# Design review: a minibinder for thiamine diphosphokinase

The target was thiamine diphosphokinase from Carnobacteriaceae.

Target sequence, possibly one domain of the protein: MSNVHIMLGSPDHRQRSMPPMKEQDHYIGVDRGALLLAQNNYSIDLSLGDFDSITEDEKKIIEKVSKKIISFEPEKDDTDAELSLVYATEIFEAEQIILYGWSGGRLDHLLSIIMIVLQPRFEGIIAKLSFINQTNTVSFYLPGSYTLYKEQDKKYCSFIGLTALSNLTLDNSFKYTLDKESFEYPIALISNEFVMEKGTASFDKGLIAFIQSKD

Starting binder sequence: DEMEALRQALANLNSEAQYLGYKAQKAAAQQALAAVQASGDNSPGGEERKRQLRKLIRFDEALITEWEFRQ

All structures and outcomes described here are model-based predictions, and none has been tested experimentally.

## Polar side chains on helices 3 and 1

Variant Arg54Met had far lower predicted target affinity than the reference, meaning the best design so far, here the starting binder. Arg54, on binder helix 3, had rested against target Glu75, whereas the methionine variant could not be placed reliably on the target. Methionine is long and flexible like arginine but has no charge and donates no side-chain hydrogen bonds, which suggested that length alone did not suit this acidic patch.

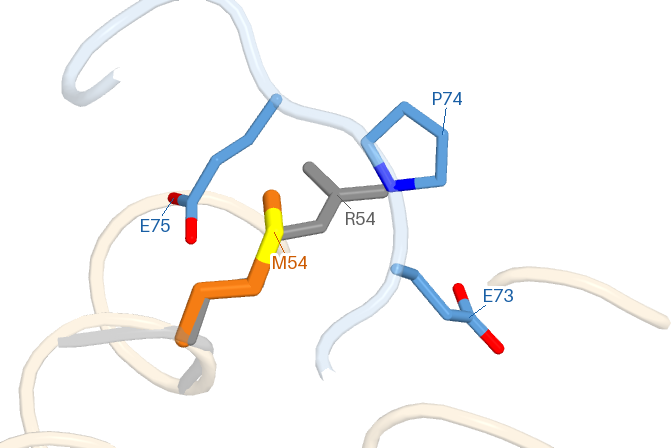
Arg54Met laid onto the earlier design's pose near target Glu73, Pro74 and Glu75, with the old side chain gray, the new one orange and target residues blue. In every panel, a dashed line is a polar contact in that particular model; some don't hold up in repeat predictions, and the text doesn't count them.

The Asp60Thr variant, set against the reference, was predicted to be a much weaker binder. Asp60, also on binder helix 3, had made no persistent contact with the target, yet replacing it left the binding mode uncertain. The contacts did not explain this result, although a β-branched residue such as threonine can be unfavorable within a helix.

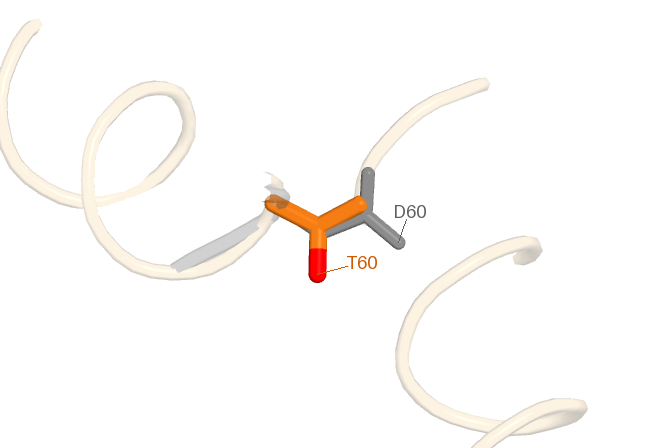
Asp60Thr laid onto the earlier design's pose, with no target residue close enough to be drawn.

The substitution Arg54Asp was predicted to underperform the reference. A short acidic side chain replaced the arginine that had lain against target Glu75, and no dependable complex emerged. Charge repulsion may have contributed, but neutral methionine had fared even worse, so the loss of arginine itself was the likelier common cause.

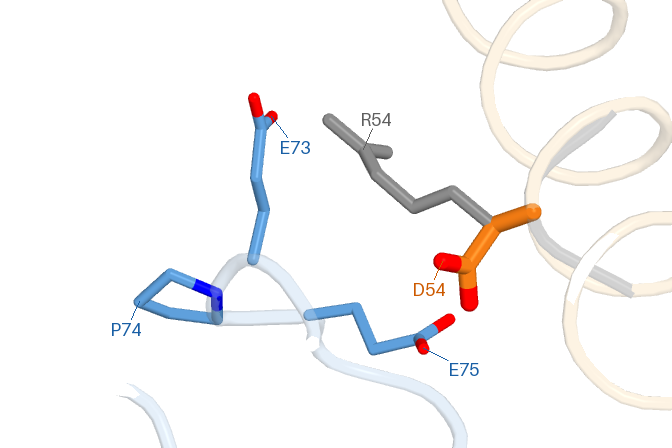
Arg54Asp laid onto the earlier design's pose, beside target Glu73, Pro74 and Glu75.

For variant Arg58Gln, computed affinity was far lower than that of the reference. One turn further along helix 3, binder Arg58 had packed against target Phe72 and Leu83, and with glutamine the binder had no well-defined placement. Glutamine is shorter and neutral, so it may have given up both that packing and an attraction to nearby target carboxylates.

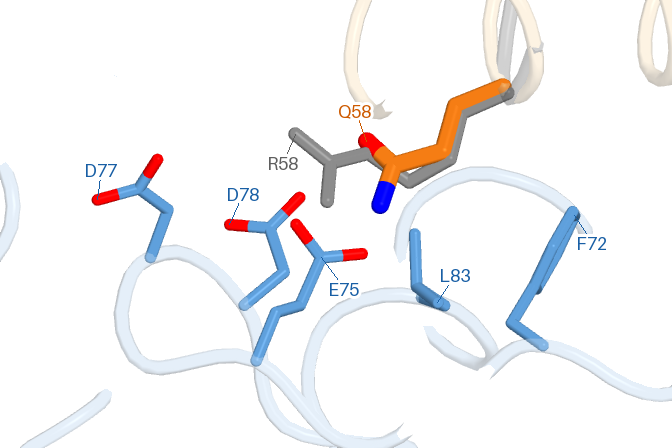
Arg58Gln laid onto the earlier design's pose, among target Phe72, Glu75, Asp77, Asp78 and Leu83.

Compared with the reference, the Arg7Ile variant was modelled as a much weaker binder. Arg7, on binder helix 1, had lain along target Glu90 and formed a salt bridge with it. Isoleucine cannot pair with a carboxylate, and the lack of a reliable complex suggested that this pairing helped to position helix 1.

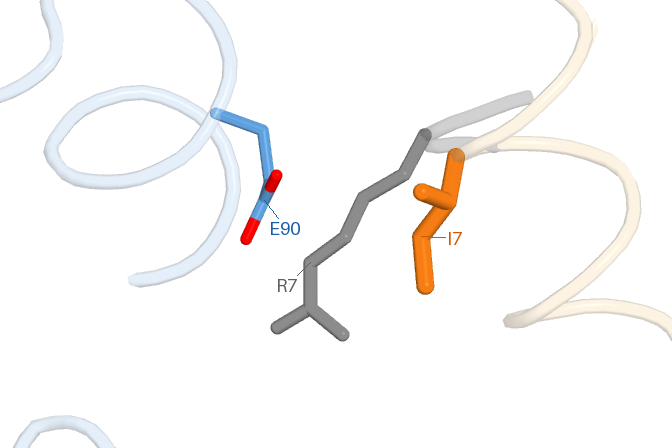
Arg7Ile laid onto the earlier design's pose, next to target Glu90.

## Helix 3 and the target's hydrophobic patch

The substitution Arg58Leu fell far short of the reference in the predictions. Leucine might have seemed a match for target Phe72 and Leu83, the packing partners of binder Arg58, but it yielded no convincing binding mode. Since neither a polar nor a hydrophobic replacement served, the position probably needed arginine's reach, its charge or both.

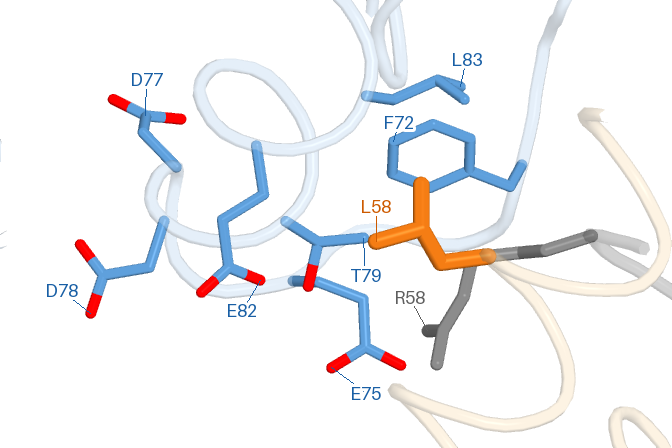
Arg58Leu with surrounding target residues, including Phe72, Glu75, Asp78 and Leu83.

Variant Thr65Trp showed much lower predicted affinity than the reference. Binder Thr65 had fitted against target Lys68 and Tyr87, while the tryptophan variant could not be positioned with any certainty. The large indole ring was probably too bulky for a space that accommodated threonine.

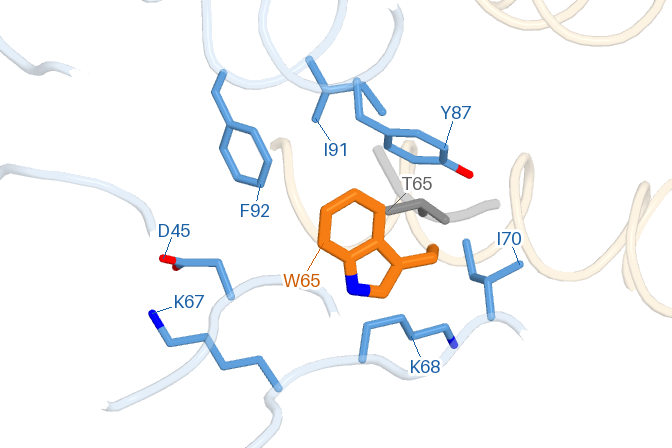
Thr65Trp with nearby target residues, including Lys68, Ile70, Tyr87, Ile91 and Phe92.

The Ala62Met variant, set against the reference, was predicted to be a far stronger binder. Binder Ala62 had been linked to target Tyr87 by a backbone hydrogen bond, whereas methionine packed against both Val86 and Tyr87 of the target. Its flexible, nonpolar side chain apparently covered hydrophobic surface beyond alanine's reach, outweighing the lost contact between binder Ile57 and target Phe72. This variant became the reference.

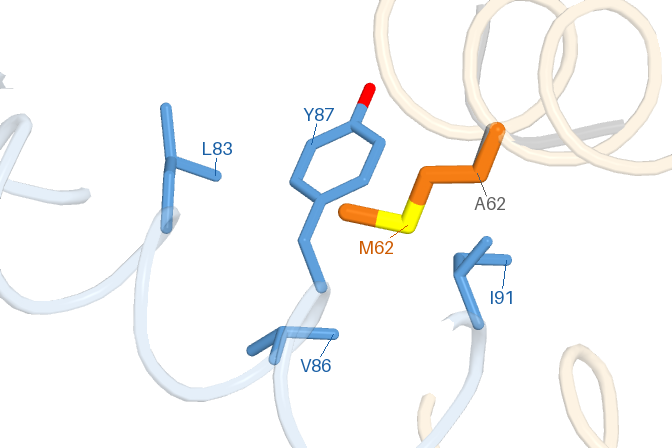
Ala62Met beside target Leu83, Val86, Tyr87 and Ile91.

The substitution Glu66Tyr, added to the Met62 design, outperformed that reference by a wide predicted margin. Binder Glu66 had only grazed target Ile91, but tyrosine settled against it. Binder Thr65 also gained a hydrogen bond to target Lys68 and packing with target Ile91, and binder Phe69 reached target Asp45. In exchange, binder Phe69 lost target Ile91, and binder Arg58 lost target Phe72.

An aromatic ring plausibly suited the target's isoleucine better than a carboxylate did, and removing a negative charge near target Glu90 and Glu93 may also have helped. The design carrying Ala62Met+Glu66Tyr became the reference.

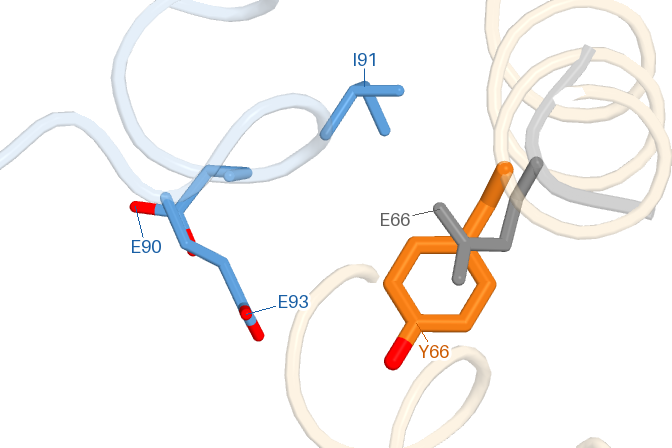
Glu66Tyr beside target Glu90, Ile91 and Glu93.

## Helix 1 against target Glu90 and Ile91

Variant Leu6Phe had far lower computed affinity than the reference. Phenylalanine still lay against target Glu90, as binder Leu6 had. However, binder Met3 lost its packing with target Arg121, and binder Arg7 and Leu10 lost theirs with target Glu90. The larger, rigid ring seemed to keep its own contact at the expense of the fit along helix 1.

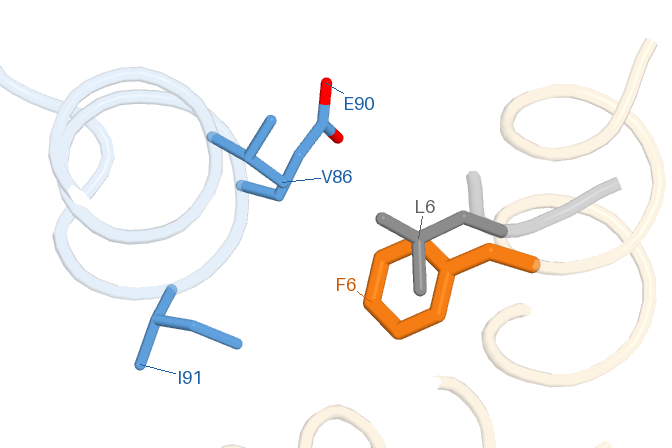
Leu6Phe beside target Val86, Glu90 and Ile91.

Next to the reference, the Leu10Met variant was predicted to be a weaker binder. Binder Leu10 had packed against target Glu90 and Ile91, which methionine merely brushed. Binder Met62 and Phe69 picked up contact with target Ile91, but binder Met3 and Leu6 came away from target Arg121 and Glu90, respectively. A salt bridge present in the reference, between binder Arg58 and target Glu75, also disappeared. Leucine's branched shape probably mattered here as well as its hydrophobicity.

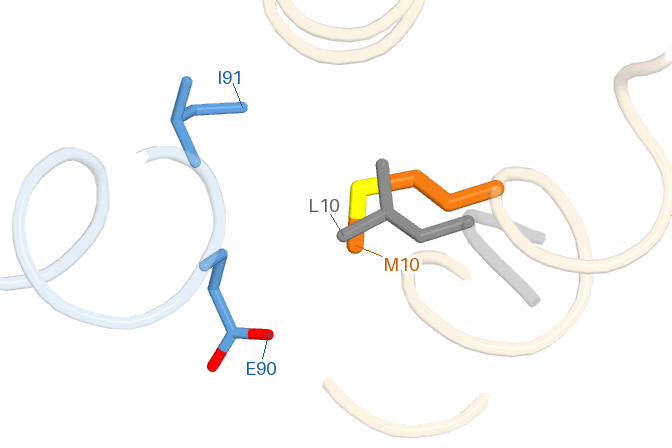
Leu10Met beside target Glu90 and Ile91.

## The target's Lys68 strand and the neighboring helix

The substitution Glu61Gly was computed to underperform the reference by a large margin. Binder Glu61 had formed a salt bridge with target Lys68 and rested on target Ile70, while glycine made only a glancing contact with target Tyr87. Hydrogen bonds from binder Gln37 to target Glu73 and from binder Thr65 to target Lys68 were lost too. The missing charge pair was a likely cause, and glycine's flexibility may also have loosened helix 3.

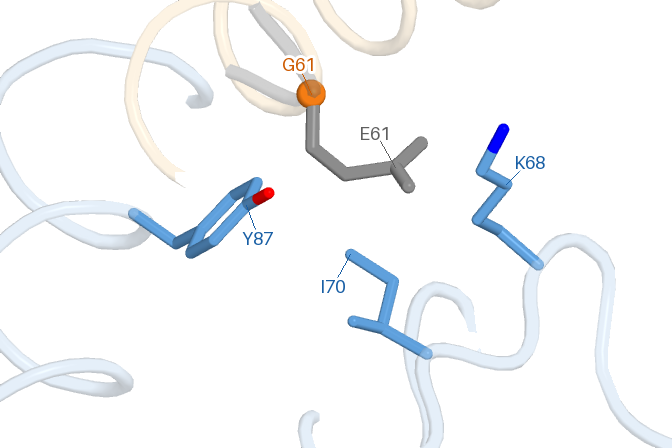
Glu61Gly beside target Lys68, Ile70 and Tyr87.

For variant Leu6His, predicted affinity was far below that of the reference. Unlike binder Leu6, which had lain against target Glu90, histidine held no lasting contact. Binder Leu10 lost its packing with target Glu90 and Ile91, and binder Arg58 its salt bridge to target Glu75, although binder Met62 and Phe69 gained contact with target Ile91. Together with the phenylalanine result, this suggested that flat rings at position 6 disturbed the seating of helix 1.

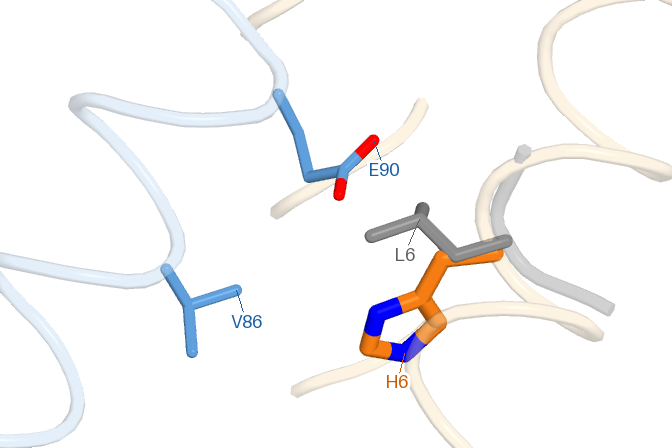
Leu6His beside target Val86 and Glu90.

The Met62Ala variant, set against the reference, was modelled as a weaker binder. Restoring alanine while keeping binder Tyr66 traded the packing against target Val86 and Tyr87 for the original backbone hydrogen bond. Binder Arg58 and Glu61 regained contact with target Phe72, while binder Thr65 lost target Ile91. The reversal indicated that methionine still contributed when the tyrosine was present.

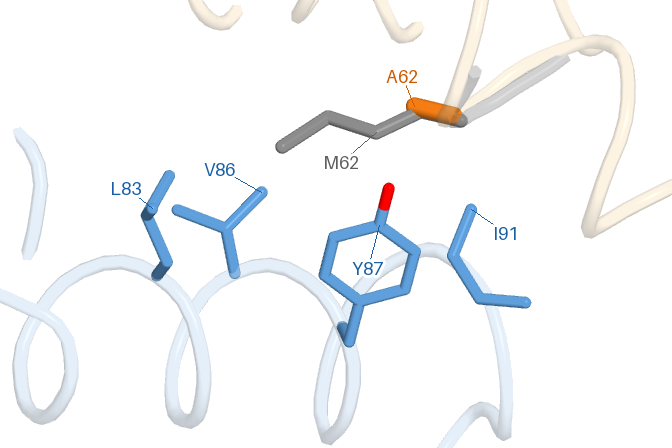
Met62Ala beside target Leu83, Val86, Tyr87 and Ile91.

The substitution Ile64Tyr trailed the reference in the predictions. Both side chains at this binder position only skimmed target Lys68, but with tyrosine that lysine lost its salt bridge to binder Glu61 and its hydrogen bond to binder Thr65. Target Glu75 gained a backbone hydrogen bond from binder Arg54, yet lost its salt bridge to binder Arg58 and came close to the like charge of binder Glu47. The bulkier residue may have shifted helix 3 without adding useful packing.

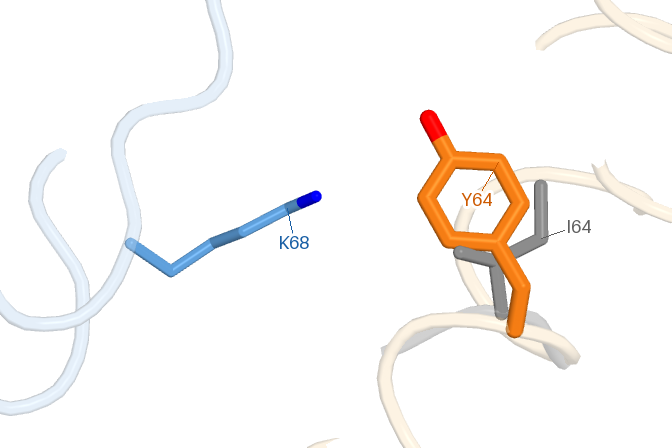
Ile64Tyr beside target Lys68.

## The interface as a whole

The best design overall carried Ala62Met+Glu66Tyr. It was predicted to bind far better than the starting binder, and its interface was modelled with confidence.

Final binder sequence: DEMEALRQALANLNSEAQYLGYKAQKAAAQQALAAVQASGDNSPGGEERKRQLRKLIRFDEMLITYWEFRQ

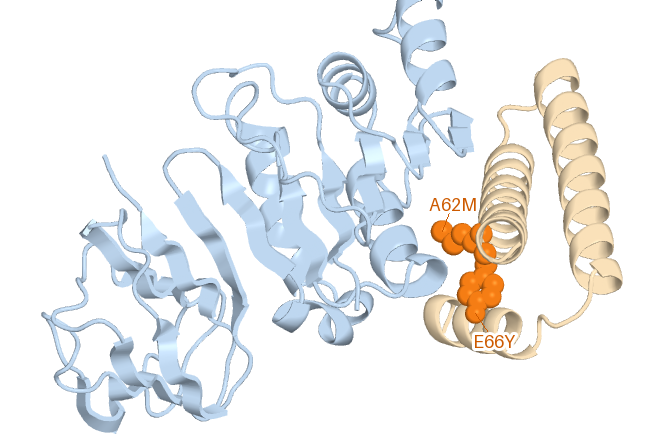
The whole final complex, with the target pale blue, the binder pale orange and the side chains changed by Ala62Met+Glu66Tyr as orange spheres.

The predictions favored a binder that covered the target's hydrophobic Val86, Tyr87 and Ile91 from helix 3, using a long nonpolar side chain at position 62, a compact one at 65 and an aromatic one at 66. On helix 1, they favored leucines at 6 and 10 around an arginine at 7 that paired with target Glu90.

Complementary charges flanked this patch. The preferred binder had arginines at 54 and 58 facing target Glu73, Glu75 and Asp78, and a glutamate at 61 facing target Lys68. Binder Met3, Gln37, Arg51, Glu68, Phe69 and Arg70 also contacted the target, but were never varied.

The predictions argued against removing the charges at binder positions 7, 54, 58 and 61, placing rings at 6, 64 or 65, putting methionine at 10 or returning to alanine at 62. They also favored keeping binder Asp60 and Ile64, so a position with little or no target contact was not necessarily free to change.